# An antibody Fv against a Listeria winged-helix protein

The target is an ArnR1-like winged helix-turn-helix domain-containing protein from Listeria grayi, or one domain of it: MLDELKCIMLLSIEAGIQPLASNQSEIAANFPHISFTEGDITKTVSFLKGKNFILEEDQHFRLTAKGNEVVKRIKKARDFM

The starting Fv: VH: QVQLQQSGPELVRPGASVKMSCKASGYNFTRYYMHWVKQRPGQALEWIGMIKPSNGETTLNQKFRGKATLNVDKSSNTAYMQLSSLTSEDSAVYYCARDNYLTFYWGQGTTLTVSS VL: DIQMTQSPASLSASVGETVTITCRASENIDSDLTWYQQKQGKSPQLLVYNADLLEEGVPSRFSGSGSGTQFSLKINSLQPEDFGGYFCQHLYDRPLTFGGGTKLEVK

A model of the two together, with the target as the first chain:
């Protein structure tokens, strides 16, 4: 199941922000009402990779075809405030 | 630990109204749409509608216009549904469900019995 | 409105058999198809979301497939706890609609 943090990470990757602990503040700035830690980023990335939403190439994460489809639906019908 | 705790079973007479509740905990109540779903035995589940907790905006299935009214109380993290002009066709289990982006997180359901 | 047509309405099978349940959407819903199990008197339990993604904790004998308008839930090697109700749902557009359900019974 995708929780809010998993959706945030997918949206961040789609927007060009790598889901790294060092980027926690930049990710959080785009979603100011969501609280999460650097450790939460690491766990979330592992989940998204394991479910084939994202792929790692040369230390960079990108959306798979499945990840892109899911991001499109997250954007389409959700109030993501 | 997300939790949706629905109010207890209701036994009511035809023509009355009933108001049932769904208390949310373990997440930011205003960040997710709340949905309501009707289940009668032997029939497909029916989507009643949804409410945006941040501002109270509702979208109802046309079938339930005039029947269902959705509200929220942000101070108590509680969603409400009122059903009016009750008939035996309103006897069902009613679920609240948090919109979880690709699927629902379901409450335990409230059984409504309308008895003549 | 998008109509979800689920089949079969009931199905008898034995432990160890493999069964398939289908849902057909009246128009394209991409992969926005969710499968639930529902035991009598209980809330729906998520099995598969986004057509083919297995929920955490759901046994791997469950699998979903399909896109567009044709979707299937497959249960390999049925176990005693798998008998009960199953239904599909889409979240593609308003109103949200559900399949009519399948009652899976022991033969």
């Amino acid at each position: 199941m995708l929780d809010e943090l998993k959706c945030i990470m997918l949206l961040s990757i789609e927007a060009g922000i790598q889901p790294l602990a060092s980027n926690q503040s930049e990710i959080a700035a785009n979603f100011p009402h969501i609280s999460f830690t650097e450790g939460d980023i690491t766990k979330t990335v592992s989940f998204l990779k394991g479910k084939n939403f994202i792929l790692e190439e040369d230390q960079h994460f990108r959306l798979t075809a499945k990840g892109n489809e899911v991001v499109k639906r997250i954007k389409k019908a959700r109030d993501f405030m | 630990q997300v939790q949706l705790q629905q109010s207890g079973p209701e036994l009511v007479r035809p023509g009355a109204s009933v108001k049932m509740s769904c208390k949310a905990s373990g997440y930011n109540f205003t960040r997710y749409y709340m949905h309501w779903v009707k289940q009668r035995p032997g029939q497909a589940l029916e989507w009643i509608g949804m409410i945006k907790p941040s501002n109270g905006e509702t979208t109802l299935n046309q079938k339930f216009r005039g029947k269902a009214t959705l509200n929220v109380d942000k101070s108590s993290n509680t969603a409400y549904m009122q059903l009016s002009s009750l008939t035996s066709e309103d006897s069902a289990v009613y679920y609240c469900a948090r919109d979880n982006y690709l699927t629902f997180y379901w409450g335990q359901g409230t059984t409504l019995t309308v008895s003549s | 409105d998008i109509q979800m047509t689920q089949s079969p309405a009931s199905l008898s099978a034995s432990v160890g058999e493999t069964v398939t349940i289908t849902c057909r959407a009246s128009e394209n819903i991409d992969s926005d198809l969710t499968w639930y199990q529902q035991k009598q008197g209980k809330s729906p339990q998520l099995l598969v979301y986004n057509a083919d993604l297995l929920e955490e904790g759901v046994p791997s004998r469950f699998s979903g497939s399909g896109s567009g308008t044709q979707f299937s839930l497959k249960i390999n090697s049925l176990q005693p706890e798998d008998f009960g109700g199953y239904f599909c749902q889409h979240l593609y557009d308003r109103p949200l609609t559900f399949g009519g359900g399948t009652k899976l019974e022991v033969k």

Numbering runs sequentially along each chain, without an antibody scheme. Binder residues are labelled VH or VL, and all others belong to the target. Every structure and outcome here is computed, with no experiment behind it.

The site joins the target's N-terminus to a helical stretch around Arg73 and the C-terminal loop beyond. At the start, CDR-H3 lies in the middle, against Met1, Leu2, Cys7 and Val70. Around it, VH Arg31 pairs with Glu4, VH Lys52 with Asp79, and VL Asp52 with Lys66. Each round makes substitutions in the template, meaning the best design so far.

## The loops around Arg73 and Met1

Round 1. If VH Tyr33Pro/VH Thr103Asp/VL Asp32Ala is tested, it should come out ahead of the starting design, so it becomes the template. The substituted positions show little change: VH Pro33 only grazes the target near Asp79, VH Asp103 brushes Met1, and VL Ala32 still rests on Arg73. Nearby, VH Asn28 gains a hydrogen bond to Glu4 and VH Tyr32 one to its backbone, while CDR-H3 loses some packing. Proline may reshape CDR-H1, but no single substitution can be credited.

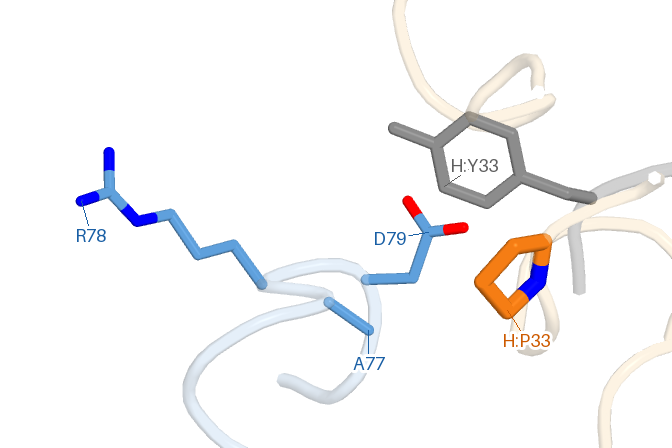
VH Tyr33Pro beside Ala77, Arg78 and Asp79, with the old side chain gray, the new one orange and target residues blue. These views use one predicted model apiece and draw its polar contacts as dashes; a bond that most other predictions lack is treated as absent in the text.

Round 2. In terms of predicted binding, VL Leu91Asp is neither a gain nor a loss, and the template stays. This CDR-L3 leucine hardly reaches Arg73, whereas aspartate forms a salt bridge with it. The pose shifts, however, and VH Asn28 leaves Glu4 while VH Arg31 leaves Phe80. These losses may cancel the benefit of the new charge pair.

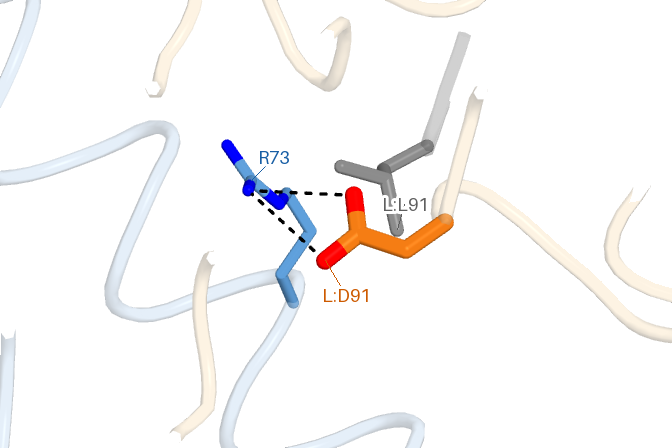
VL Leu91Asp beside Arg73.

Round 3. Modelled binding after VH Pro33Leu/VH Leu102Phe/VL Asn50Gly is weaker. In CDR-H3, VH Leu102 lies against Leu2 and Phe53, and the larger phenylalanine exchanges these for Val70. In CDR-L2, glycine gives up the hydrogen bond from VL Asn50 to Arg73. VH Leu33 remains marginal, though VH Asn28 loses Glu4. Any of these changes could contribute, and none is kept.

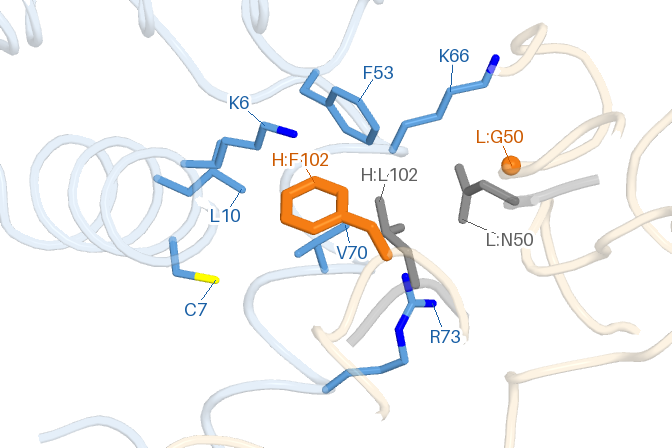
VH Leu102Phe and VL Asn50Gly among target residues including Phe53, Lys66, Val70 and Arg73.

Round 4. The VL Glu55Asp substitution is predicted to be neutral for affinity and is not carried forward. The CDR-L2 glutamate only skims Met1, and the shorter aspartate has no lasting contact. This side chain apparently contributes little here. VH Asn28 and VH Ser54 also lose hydrogen bonds, to Glu4 and Asp79, at no evident cost.

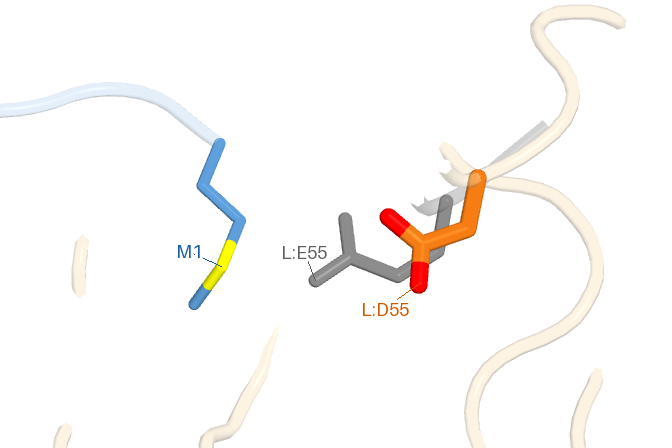
VL Glu55Asp beside Met1.

## The VL edge and the charged contacts

Round 5. The VH Asn100Gly/VL Asp30Glu/VL Leu53Ile/VL Arg94Tyr variant's grip is expected to be tighter than before, and it becomes the template. Where VH Asn100 merely brushes the N-terminus, glycine makes a backbone-to-backbone hydrogen bond with Leu2, perhaps because it lets the loop approach closely. VL Tyr94 settles against Lys76, which the like-charged arginine scarcely meets.

The conservative substitutions preserve their contacts. VL Glu30 pairs with Lys72 while sitting near the like charge of Glu69, and VL Ile53 lies against Lys51 and Phe53. This round alone cannot divide the credit.

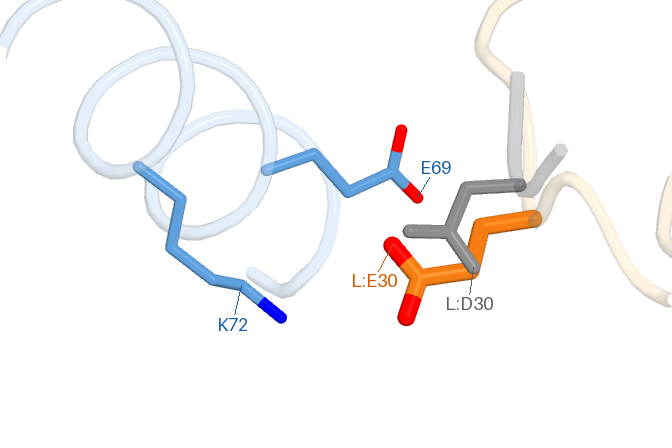
VL Asp30Glu beside Glu69 and Lys72.

Round 6. If VH Asp99Asn/VL Ile53Tyr/VL Leu91Ala is tested, it should come out far behind the template. In the template, VH Asp99 forms a salt bridge with Arg73, while VL Leu91 now packs against that arginine and hydrogen-bonds to it through the backbone. Neutral asparagine and small alanine lose these contacts, and the pose moves. VL Tyr53 trades Lys51 for Lys66 and Val70. Releasing Arg73 is a plausible cause of the drop.

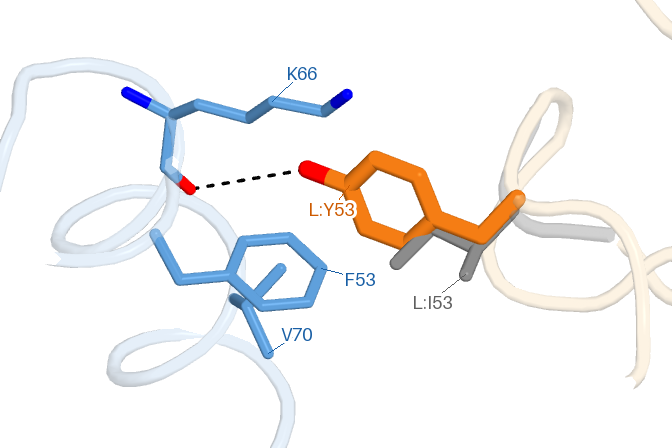
VL Ile53Tyr with Phe53, Lys66 and Val70, the template overlaid on the variant's pose.

Round 7. In terms of predicted binding, VH Arg31Glu/VH Lys52Arg/VL Glu30Met/VL Leu91Tyr is a large step backward. The variant cannot be placed reliably on the target, so only the old contacts offer clues. Glutamate reverses the charge that pairs with Glu4, methionine removes the one that pairs with Lys72, and tyrosine adds bulk beside Arg73. VH Arg52 at least keeps a positive charge for Asp79.

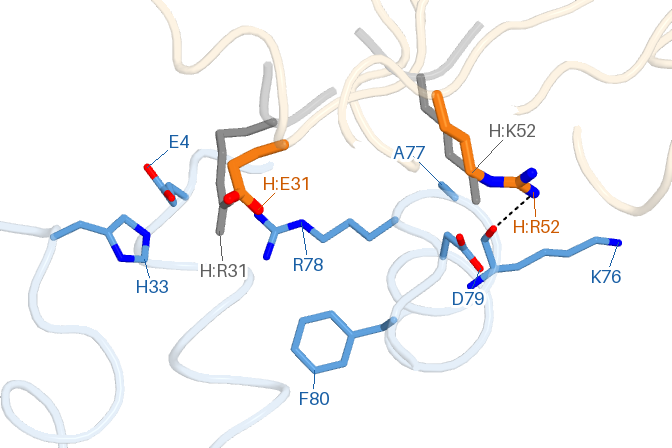
VH Arg31Glu and VH Lys52Arg with target residues including Glu4, Arg78 and Asp79.

## CDR-H3 and CDR-H2

Round 8. Computed binding after VH Asp99Thr/VH Gly100Glu/VH Leu102Trp is weaker, so the template is unchanged. Tryptophan leaves Phe53 but spreads over Leu2, Cys7, Val70, Arg73 and Ile74 in a shifted pose. Threonine forfeits the Arg73 salt bridge. Glutamate swaps the backbone bond with Leu2 for a hydrogen bond to the backbone of Glu4, bringing negative charges together. The broader packing may be outweighed by these polar costs, or may itself displace the loop.

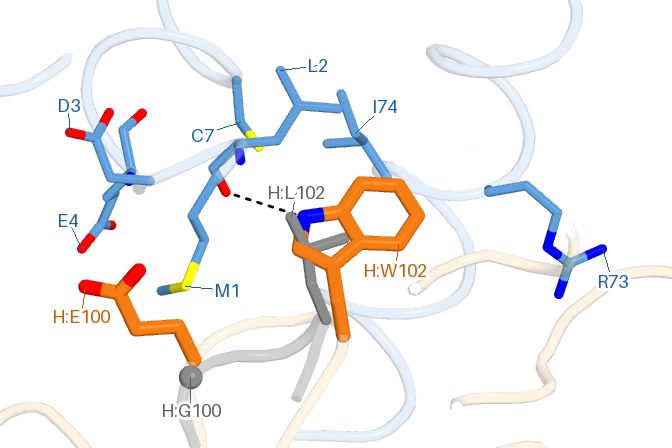
VH Leu102Trp and VH Gly100Glu near Leu2, Glu4, Cys7 and Arg73, the template overlaid on the variant's pose.

Round 9. The VH Asn55Ala substitution is predicted to enhance affinity, and it joins the template. The CDR-H2 asparagine hydrogen-bonds to Asp79, and alanine maintains a bond through its backbone. Neighboring VH Lys52 gains packing against Arg78 and Asp79, although VH Arg31 loses its backbone bond to Arg78. The smaller side chain probably lets CDR-H2 sit closer to the target's C-terminal loop.

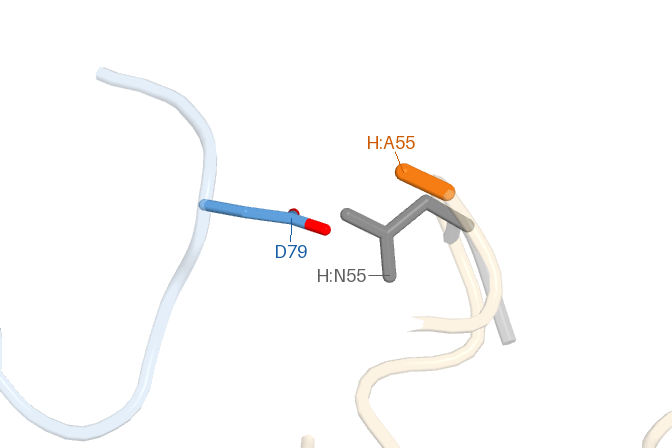
VH Asn55Ala beside Asp79.

## Between the Arg73 helix and the N-terminus

Round 10. The VL Leu91Asp variant's modelled grip, on this newer template, is much looser than before. Leucine's packing and backbone bond to Arg73 disappear, and this time aspartate forms no salt bridge. VH Tyr32 also lets go of Met1 and Leu2. The same substitution is neutral in round 2, where leucine has little contact to lose, so its cost seems to depend on the surrounding interface.

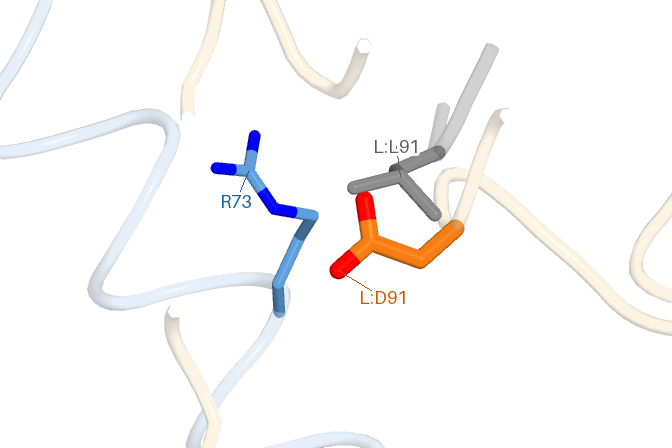
VL Leu91Asp with the target's Arg73.

Round 11. If VH Tyr32Phe/VH Asp99Leu/VL Asp93Asn is tested, it should fall far behind the template. No trustworthy pose emerges, leaving the new contacts unknown. In the template, VH Tyr32 hydrogen-bonds to the backbone of Leu2 and Glu4, VH Asp99 pairs with Arg73, and VL Asp93 pairs with Lys76. Removing the hydroxyl and both charges probably strips away polar anchors across the site.

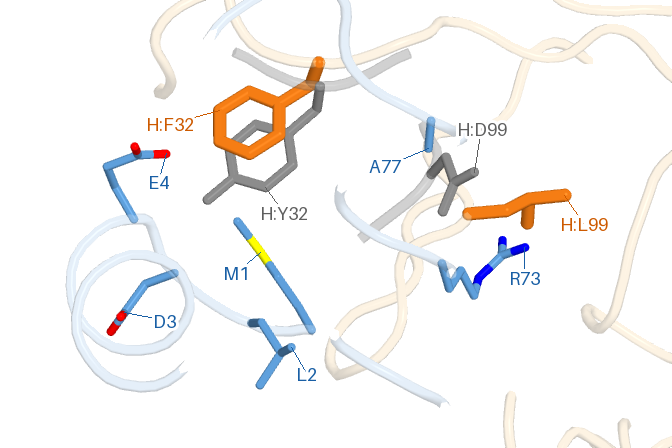
VH Tyr32Phe and VH Asp99Leu near Met1, Leu2, Glu4 and Arg73, the variant overlaid on the template's pose.

Round 12. In terms of expected binding, VH Arg31Met/VH Asp99Gln/VL Tyr49Asp/VL Tyr94Trp is a major step backward. The VH salt bridges to Glu4 and Arg73 vanish and the Fv repositions, with VH Met31 against His33 and VL Trp94 against Phe80 instead of Lys76. Framework residue VL Asp49 loses even tyrosine's faint contacts. New packing around Met81 apparently does not compensate.

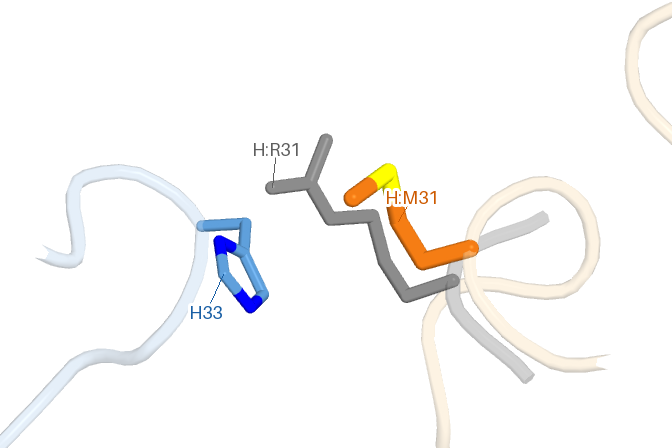
VH Arg31Met beside His33, the template overlaid on the variant's pose.

Round 13. Predicted binding after VH Gly100Arg/VH Tyr101Phe/VH Asp103Thr/VL Leu91Arg is far weaker. VH Tyr101 nestles among Leu2, Cys7, Ile74, Ala77 and Arg78, with hydrogen bonds to Arg73 and Arg78. In the altered pose, phenylalanine retains only Cys7. VH Arg100 finds a salt bridge with Asp3 but loses the Leu2 bond, and VH Thr103 drops the bond to Met1's backbone. VL Arg91 hardly meets Arg73, possibly through repulsion. The individual costs cannot be separated.

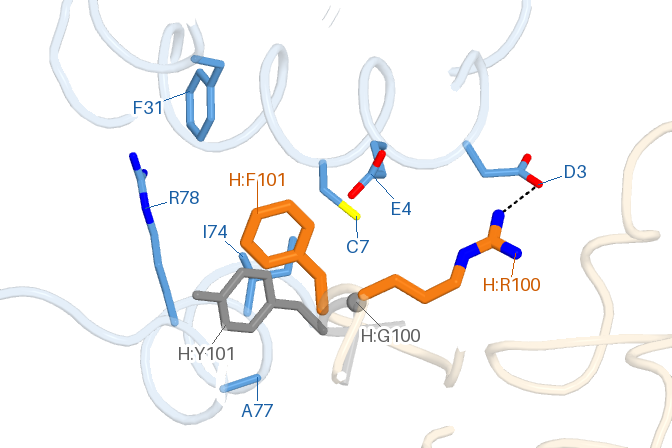
VH Tyr101Phe and VH Gly100Arg near Asp3, Cys7, Ile74 and Arg78, the template overlaid on the variant's pose.

Round 14. The VL Leu91Gln substitution is predicted to reduce affinity sharply. Glutamine loses leucine's packing and backbone bond to Arg73, and a new hydrogen bond from VL Asn50 to that arginine does not rescue the design. Across the interface, VH Ala55 loses Asp79. Since glutamine is uncharged, leucine's nonpolar shape is probably what suits this template.

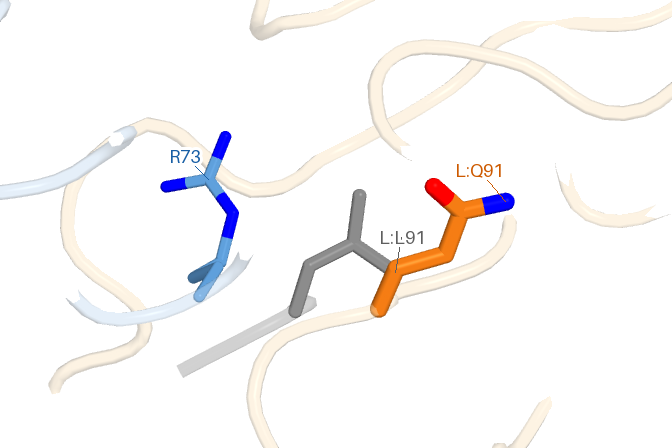
VL Leu91Gln beside Arg73.

Round 15. The VH Gly100Asn variant's computed grip is looser than before, so glycine stays. Asparagine leans on Met1 but loses the backbone bond with Leu2, and VH Tyr32 loses its Leu2 bond as well. This reversal isolates one substitution from round 5 and supports the idea that glycine helps the backbones meet.

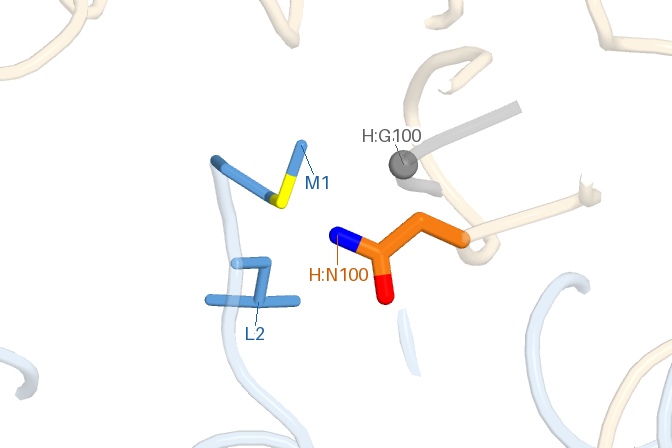
VH Gly100Asn beside Met1 and Leu2.

## The whole interface

The best design is the template from round 9: VH: QVQLQQSGPELVRPGASVKMSCKASGYNFTRYPMHWVKQRPGQALEWIGMIKPSAGETTLNQKFRGKATLNVDKSSNTAYMQLSSLTSEDSAVYYCARDGYLDFYWGQGTTLTVSS VL: DIQMTQSPASLSASVGETVTITCRASENIESALTWYQQKQGKSPQLLVYNADILEEGVPSRFSGSGSGTQFSLKINSLQPEDFGGYFCQHLYDYPLTFGGGTKLEVK

It carries VH Tyr33Pro/Asn55Ala/Asn100Gly/Thr103Asp and VL Asp30Glu/Asp32Ala/Leu53Ile/Arg94Tyr. It is predicted to bind far better than the start, with moderate confidence in the modelled interface.

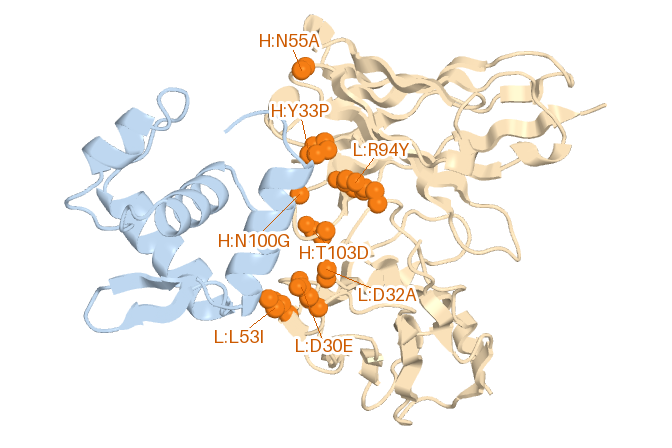
The final complex, with the target pale blue, the binder pale orange and side chains that differ from the start as orange spheres.

The predictions favor a CDR-H3 fitted closely between the N-terminus and the Arg73 helix. Single substitutions give the clearest preferences: glycine at VH 100 for the Leu2 backbone, small alanine at VH 55 beside Asp79, and nonpolar leucine at VL 91 against Arg73.

Contacts and combined substitutions suggest keeping an acid at VH 99 for Arg73, tyrosines at VH 32 and VH 101 for both packing and hydrogen bonds, and leucine at VH 102 for Leu2, Phe53 and Val70. Around the rim, the models favor complementary charges: VH Arg31 for Glu4, and acids at VL 30, VL 52 and VL 93 for Lys72, Lys66 and Lys76.

On this interface, the predictions argue against polar replacements at VL 91 and larger residues at VH 100. Less directly, they disfavor neutralizing VH Asp99 or placing an aromatic ring at VH 102, even when new contacts appear in exchange.